Notebook: an antibody Fv against archaeal ribosomal protein L38e

Target, 50S ribosomal protein L38e from Archaea: MPREIFSTEEFLKLAENAYHCRVKRTKDTVKLKLRTKKILYTYKTDPSAAEQLIKQINCDIIEL

Starting Fv, with VH and VL each numbered sequentially from its first residue: VH: QVQLQESGPGLVKPSETLSLTCTVSGGFDEGRYIRYTWIRQSPGKGLEWIGHIDNDGDTDYNPSLKSRLTISIDTSKTQFSLKLSSVTAADTAIYYCVRVEDAVMEIIWGQGTMVTVSS VL: DIQMTQSPSSLSASVGDRVTITCQASQDIDDDFNWYQQKPGKAPKLLIYDADNLQTGVPSRFSGSGSGTDFTFTISSLQPEDIATYFCQHYYDAPKAFGGGTKVEIK

In silico complex, binder last:
Amino acid sequence: MPREIFSTEEFLKLAENAYHCRVKRTKDTVKLKLRTKKILYTYKTDPSAAEQLIKQINCDIIEL
Amino acid sequence: QVQLQESGPGLVKPSETLSLTCTVSGGFDEGRYIRYTWIRQSPGKGLEWIGHIDNDGDTDYNPSLKSRLTISIDTSKTQFSLKLSSVTAADTAIYYCVRVEDAVMEIIWGQGTMVTVSS
Amino acid sequence: DIQMTQSPSSLSASVGDRVTITCQASQDIDDDFNWYQQKPGKAPKLLIYDADNLQTGVPSRFSGSGSGTDFTFTISSLQPEDIATYFCQHYYDAPKAFGGGTKVEIK
């Protein structure tokens, strides 16, 4: 099963069952890491898109 | 402060079942996702992840050990356990219990217990 | 299964030296990767998580870098208390796997 997420639609679907989302900010990229029971899924996006996605999910948000 | 302590026999005969218990002082955590993990260390194979059981009782096992392995949790005693059947000399190692909360990367290790498989 | 190849297996350096240890993953693991320190007779201790994040209470002379397949651990100025074996680990998928370790000694 792929660990890297490629779309916002896929990210939001997986986030419904995530225990938390870890947010790792690098220079121009934000990594959103969704913890499910077996897989840590990673979505890479830009800061503005990340901010919008964070507002839409209900799991705990952990800023790294 | 949470502390982990392994207990069980230090010597196990070949073909028998290795059985270890980890006691979690300070209890099991509420409202956090935790994996109660077993890891072993031997001179020949180094550090090897065995598997874990989470707060909900769901397990994930190293495929190389899965057919011989059971990890269980007893919330009333604040313990989790390891059973490894049909042991051989290759199972001789220091066994660690480990509490993993990867949301905040809090990883707490027991001190380890030596298990020798010998006649 | 993902293999972690750690090098060197041992090294000897003087107090104050810069020490570098590397790990290679057999496939892209992004930064799902940790560094541990193990002193003799003790359990491993997490030093660096997610490739480059220093764990709370760990001295700033320790650092990590990398993403994908190539990872580097650095001690900027080796201290006597840093005598230990250092391990890398991925947590990308099951089974989680450790590198073979690097034993660091003082000359």

All structures here are computed, and each binding outcome is a structure prediction model's judgement of that variant's interface, not a measurement.

Step 1 makes the edit D31V in CDR-L1 of VL. The predicted outcome of D31V for engagement of the target is a loss, so the starting Fv remains the baseline. In the baseline, VL Asp31 forms salt bridges with target Lys24, Lys31 and Lys33 and also lies against Lys24. The model does not place Val31 with any confidence. A likely reason is charge: valine cannot pair with three lysines.

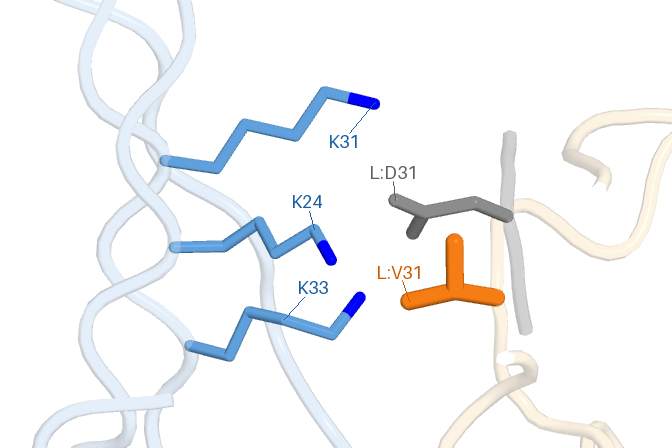
Close-up of VL D31V with target Lys24, Lys31 and Lys33; the old side chain is gray, the new one orange and the target's residues blue. These views use one predicted model apiece and draw its polar contacts as dashes; a bond that most other predictions lack is treated as absent in the text.

Step 2 makes the edit D60K in CDR-H2 of VH. Per the model, D60K probably does not alter affinity for the target, and the baseline stays. VH Asp60 has a salt bridge with target Lys38, while Lys60 has no lasting contact. Elsewhere, VH Asp56 loses its hydrogen bond to target Tyr19 and VL Tyr91 loses one to target Arg22, while the backbone of VH Ala103 gains one to target His20. Reversing the charge beside a lysine might be expected to hurt, so the Lys38 salt bridge may contribute little.

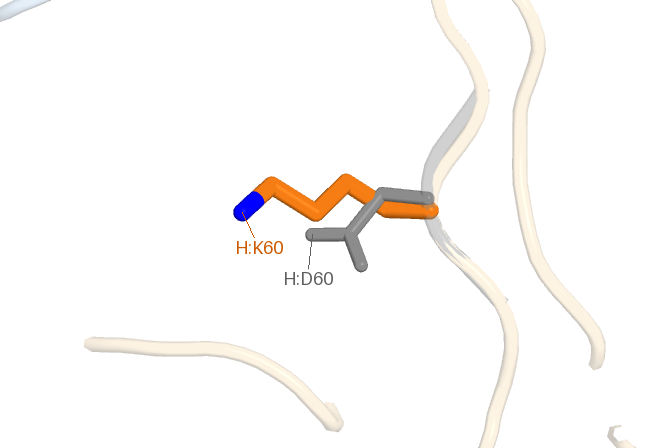
Close-up of VH D60K, with the old binder laid onto the new pose and no target residue close enough to be drawn.

Step 3 makes the edit D58N, also in CDR-H2 of VH. The D58N variant: no gain and no loss in predicted binding, so the baseline is unchanged. VH Asp58 lies against target Lys37 and forms a salt bridge with it. Asn58, which is similar in size but uncharged, keeps only a slight contact there. The salt bridges from VH Asp54 and Asp56 to the same lysine disappear too. Since the prediction holds steady without all three, pairing with Lys37 seems to matter little in this design.

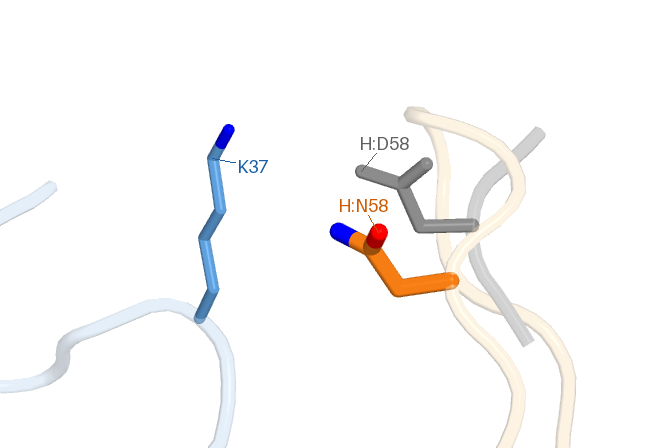
Close-up of VH D58N with target Lys37.

Step 4 makes two edits in CDR-L1 of VL, D31E and D32M. The double mutant should, by prediction, bind the target just as the baseline does, and it is not carried forward. Glu31 keeps the salt bridges with target Lys31 and Lys33 but gives up Lys24. Met32 trades Asp32's salt bridge with target Lys33 for contact with target Leu40, and VL Asp30 picks up a salt bridge with Lys33. Three contacts go: VH Tyr33 against target Arg35, VH Asp58 against target Lys37, and a hydrogen bond from the backbone of VL Asp50 to target Lys24. Glutamate preserves the negative charge that valine removed at position 31, which may help explain the steadier result, though the two edits cannot be separated.

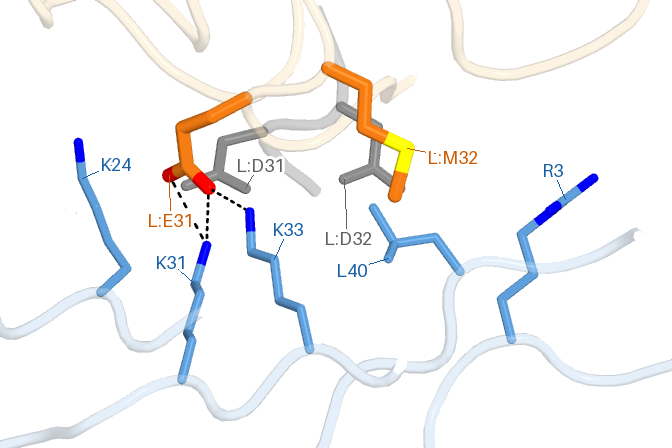
Close-up of VL D31E and D32M with target Arg3, Lys24, Lys31, Lys33 and Leu40.

Step 5 makes two edits in VL, N53H in CDR-L2 and D93V in CDR-L3. Relative to the baseline, the pair seems to leave predicted complex formation with the target unaffected, and the baseline stays. Asn53 has only a slight contact with target Lys24, whereas His53 rests against both Lys24 and Leu64. At the other site, Asp93 lies against target Arg3 and Val93 only grazes it. Firmer contact at 53 may be offset by weaker contact at 93, but neither edit is isolated.

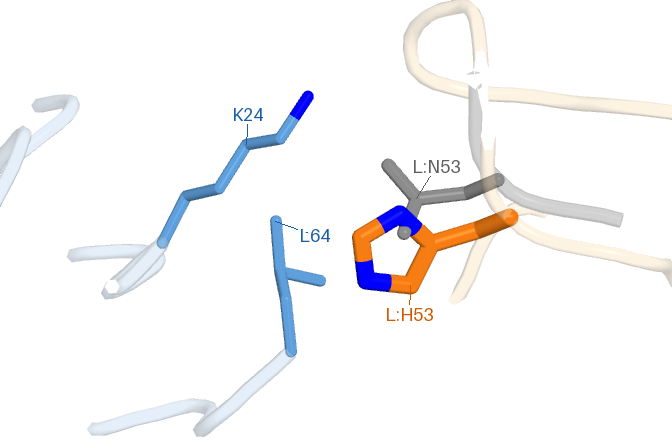
Close-up of VL N53H with target Lys24 and Leu64.

Step 6 makes the edit M105G in CDR-H3 of VH. The predicted outcome of M105G for engagement of the target is no change, and the baseline stays. Met105 makes a marginal contact with target Arg22, and Gly105, having no side chain, makes no lasting one. The likely reason is simply that there was little contact to lose.

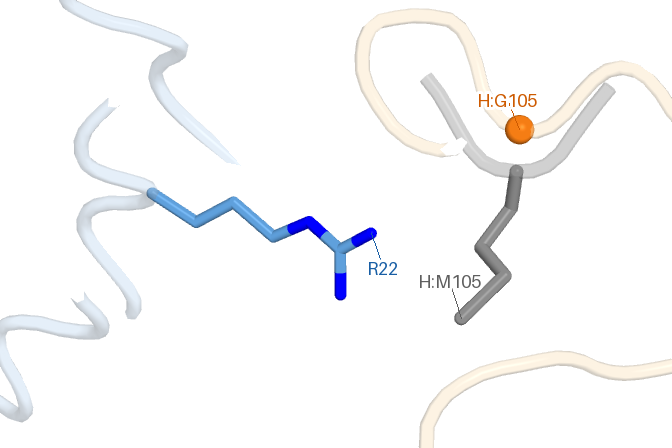
Close-up of VH M105G with target Arg22.

Step 7 makes the edit A103H in CDR-H3 of VH. Per the model, A103H probably does not alter affinity for the target, so the baseline is kept. Ala103 already sits against target His20. His103 keeps that contact, adds target Ile62, and forms a hydrogen bond with the target's own Asp60. The contacts alone do not explain why these additions bring no predicted gain.

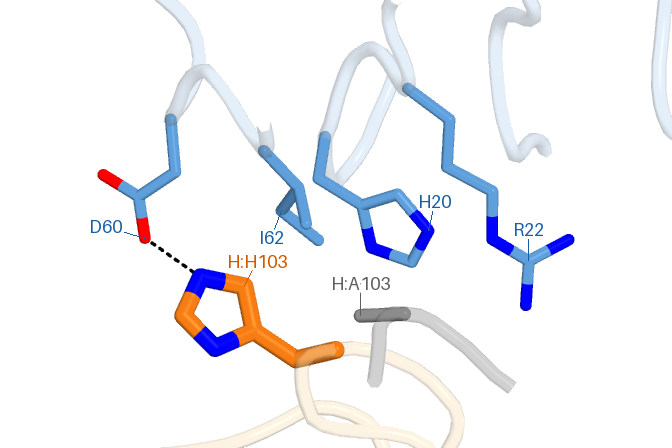
Close-up of VH A103H with target His20, Arg22, Asp60 and Ile62.

Step 8 makes the edit D32Y in CDR-L1 of VL. The D32Y variant is a keeper: it is predicted to bind the target better, and it becomes the baseline. Asp32 offers one salt bridge, to target Lys33. Tyr32 gives that up but lies against target Pro2, Lys33 and Leu40 and forms a hydrogen bond with Thr42. Two VH contacts are lost, Tyr33 against target Arg35 and the Asp54 salt bridge with target Lys37. A large aromatic side chain with a polar hydroxyl probably suits this mixed patch better than a small acid. Met32, tried alongside D31E, reached only Leu40.

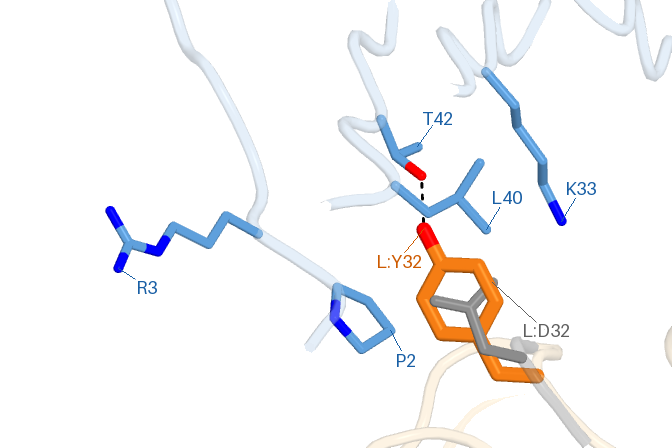
Close-up of VL D32Y with target Pro2, Arg3, Lys33, Leu40 and Thr42.

Step 9 makes two edits in VL, N53I in CDR-L2 and A94V in CDR-L3. The double mutant should bind the target more avidly than the baseline, by prediction, and both edits are carried forward. Asn53 has slight contact with target Lys24 and Leu64, and Ile53 settles firmly against both. Position 94 has no lasting target contact before or after. In VH, Tyr33 again lies against target Arg35, Asp54 regains its salt bridge with target Lys37, and Asp60 regains one with target Lys38. Isoleucine's greasy side chain is a plausible partner for Leu64, but the gain belongs to the pair as tested.

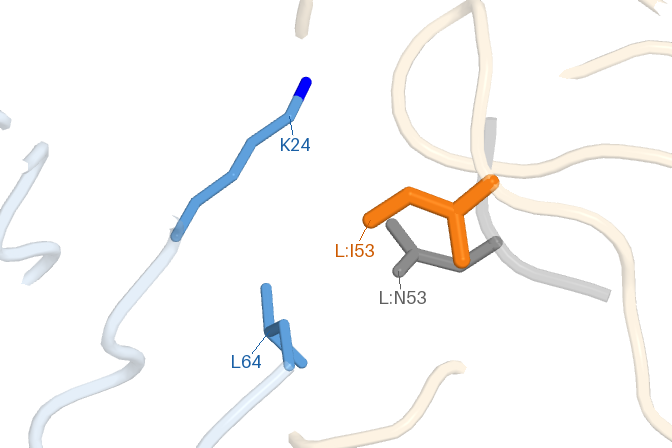
Close-up of VL N53I with target Lys24 and Leu64.

Step 10 makes the edits Y33K in CDR-H1 of VH and D30E in CDR-L1 of VL. Relative to the baseline, the pair seems to leave predicted complex formation with the target unaffected, and neither edit is kept. Lys33 occupies Tyr33's place, touching target Tyr19, Arg35 and Lys37 and hydrogen bonding to the backbone of Lys37. Glu30 keeps Asp30's salt bridge with target Lys31 but loses the one with Lys44. VH Asp54 and Asp56 lose their salt bridges with target Lys37, and VH Asp58 moves from contact with Lys37 to a salt bridge with Lys38. VL Tyr92 gains contact with target Met1. The steady result may reflect how much of the original contact both new side chains retain.

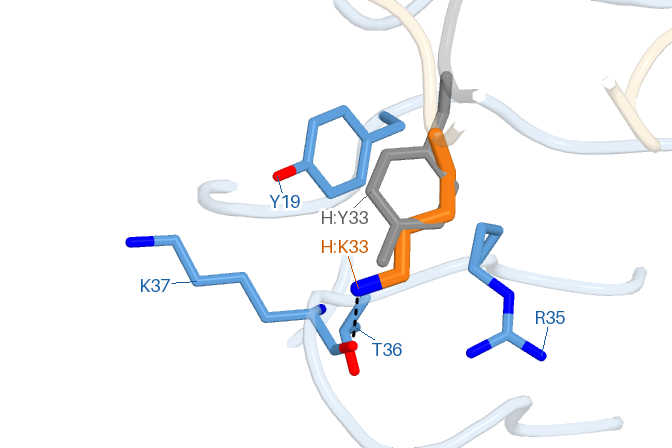
Close-up of VH Y33K with target Tyr19, Arg35, Thr36 and Lys37.

Step 11 makes the edit D56G in CDR-H2 of VH. The predicted outcome of D56G for engagement of the target is an improvement, and Gly56 enters the baseline. Asp56 has a hydrogen bond to target Tyr19 and both a salt bridge and close contact with target Lys37; Gly56 barely reaches Lys37. Other contacts go as well: a hydrogen bond from the backbone of VH Thr59 to target Lys38, the VH Asp60 salt bridge with Lys38, and the VL Tyr91 hydrogen bond to target Arg22. The one gain is VL Tyr92 against target Met1. These contacts do not explain the improvement.

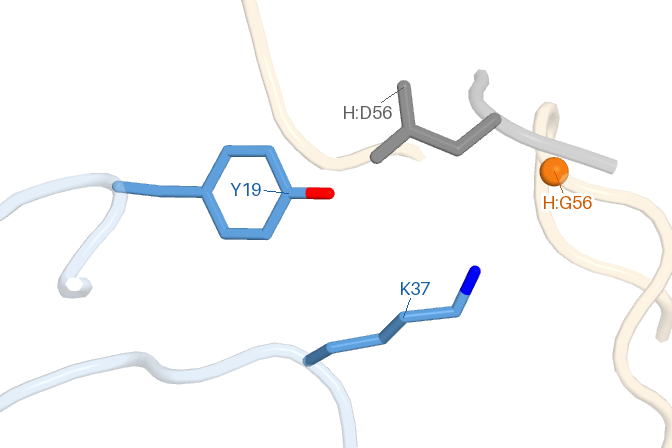
Close-up of VH D56G with target Tyr19 and Lys37.

Step 12 makes two edits in VH, F28M in CDR-H1 and I107T in CDR-H3. Per the model, the pair probably boosts affinity for the target, and both edits join the baseline. Neither position has a lasting target contact before or after. The change appears at VH Asp102, which gains a hydrogen bond to target His20 and close contact with His20 and Arg35. VH Tyr33 loses its hydrogen bond to the backbone of target Lys37, and VL Asp50 loses a salt bridge with target Lys33. Any benefit is therefore probably indirect, and credit cannot be divided between the two edits.

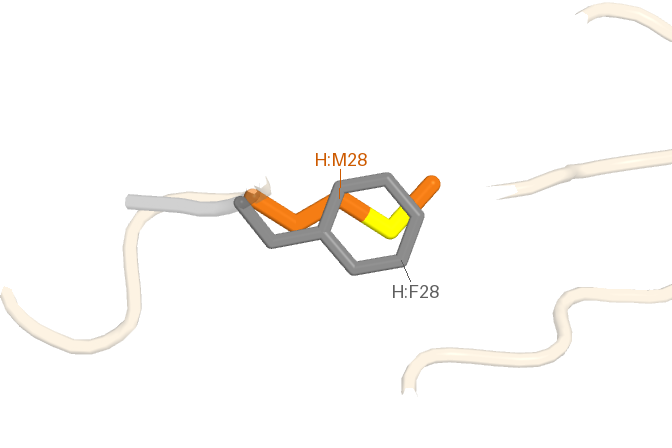
Close-up of VH F28M, with no target residue close enough to be drawn.

Step 13 makes two edits in VH, R32K in CDR-H1 and G56D in CDR-H2. The double variant: no gain and no loss in predicted binding, so Arg32 and Gly56 stay in the baseline. Arg32 has a marginal contact with target Tyr19 that Lys32 lacks. Asp56 recovers its hydrogen bond to Tyr19 and its salt bridge and close contact with target Lys37. VH Tyr33, Thr59 and Asp102 also gain polar contacts, while VL Asp31 no longer lies against target Lys24 and VL Tyr32 leaves Pro2 and Lys33. Gains on the VH side may be offset by losses on the VL side.

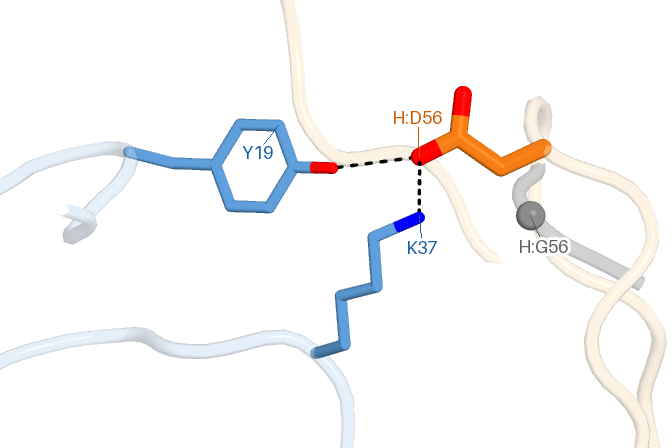
Close-up of VH G56D with target Tyr19 and Lys37.

Step 14 makes the edit D30Y in CDR-L1 of VL. The D30Y mutant should bind the target far less avidly than the baseline, by prediction, and is dropped. Asp30 holds salt bridges with target Lys31 and Lys44; Tyr30 finds no lasting contact. VL Asp31 and Tyr32 also lose contact with target Lys24 and Lys33, respectively. The probable reason is that a neutral ring cannot replace an acid facing two lysines.

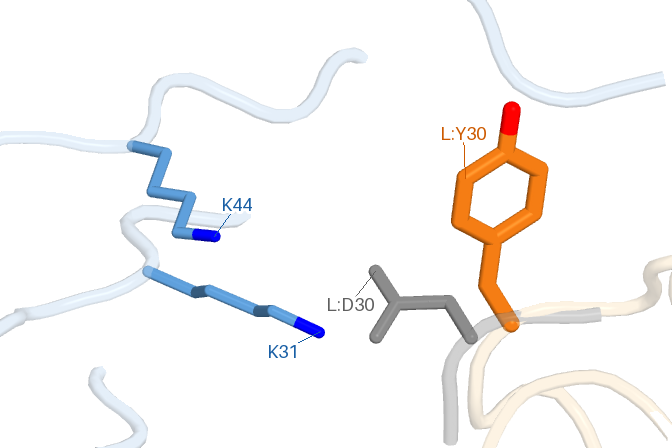
Close-up of VL D30Y with target Lys31 and Lys44.

Step 15 makes the edit I53T in CDR-L2 of VL. Relative to the baseline, I53T seems to disfavor complex formation with the target, and Ile53 stays. Ile53 rests against target Leu64, and Thr53 only brushes it. VL Tyr32 shifts from target Pro2 to Arg3, and VL Asp31 loses its contact with target Lys24. Threonine is smaller and more polar, so it probably offers Leu64 a poorer nonpolar surface.

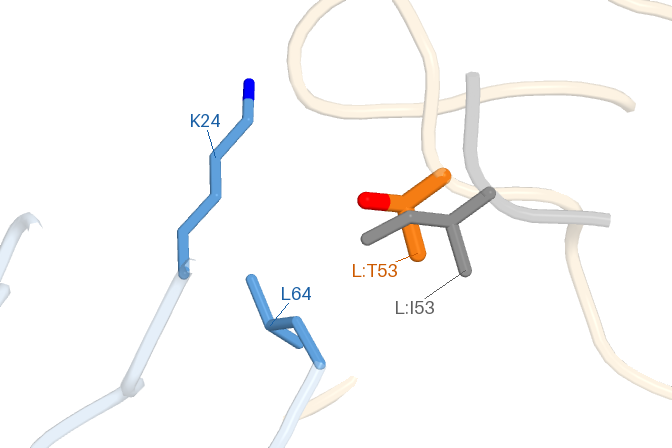
Close-up of VL I53T with target Lys24 and Leu64.

Step 16 makes the edit I34Y in CDR-H1 of VH. The predicted outcome of I34Y for engagement of the target is a large loss, and Ile34 stays. Neither side chain has a lasting target contact, but VH Asp102 loses its hydrogen bond to target His20. The bulkier tyrosine may disturb the binder itself, though the contacts do not establish this.

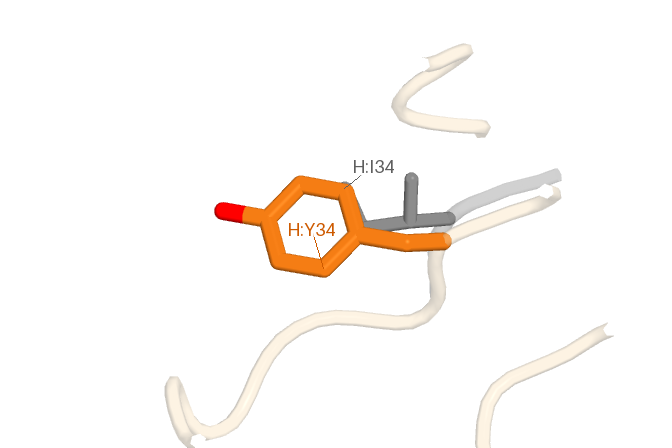
Close-up of VH I34Y, with no target residue close enough to be drawn.

The best design is the baseline set at step 12, carrying F28M, D56G and I107T in VH and D32Y, N53I and A94V in VL. It is predicted to bind far better than the starting Fv, and its modelled interface is confident.

Best design, VH and VL: VH: QVQLQESGPGLVKPSETLSLTCTVSGGMDEGRYIRYTWIRQSPGKGLEWIGHIDNGGDTDYNPSLKSRLTISIDTSKTQFSLKLSSVTAADTAIYYCVRVEDAVMETIWGQGTMVTVSS VL: DIQMTQSPSSLSASVGDRVTITCQASQDIDDYFNWYQQKPGKAPKLLIYDADILQTGVPSRFSGSGSGTDFTFTISSLQPEDIATYFCQHYYDVPKAFGGGTKVEIK

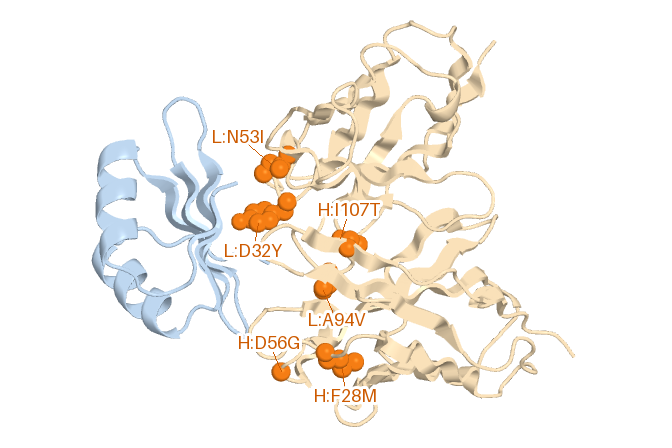
The whole final complex, with the target pale blue, the binder pale orange and the side chains that differ from the start shown as orange spheres.

This target presents a lysine-rich strand surface, and the predictions favor acids from VL against it. Asp31 faces Lys24, Lys31 and Lys33, and Asp30 faces Lys31 and Lys44. Losing the acid at either position is predicted to hurt, while glutamate is tolerated at both, though only in pairs of edits. VL Asp50 and Asp52 also pair with Arg22 and Lys24, but neither was varied.

Beside the charges, the predictions favor a broad aromatic side chain at VL 32, where tyrosine meets Pro2, Lys33 and Leu40, and a nonpolar one at VL 53, where isoleucine meets Leu64. Threonine is a predicted step down at 53. Histidine there, tested with D93V, showed no gain over asparagine.

In VH, Asp102 reaches His20, Arg22 and Arg35 but was never varied, and Ala103 is small yet sufficient. More acid is not always better: the CDR-H2 contacts with Lys37 and Lys38 look expendable, and glycine at VH 56 is favored when tested alone, although restoring aspartate together with R32K cost nothing. The predictions advise against tyrosine at VH 34 and against removing the acids at VL 30 and 31.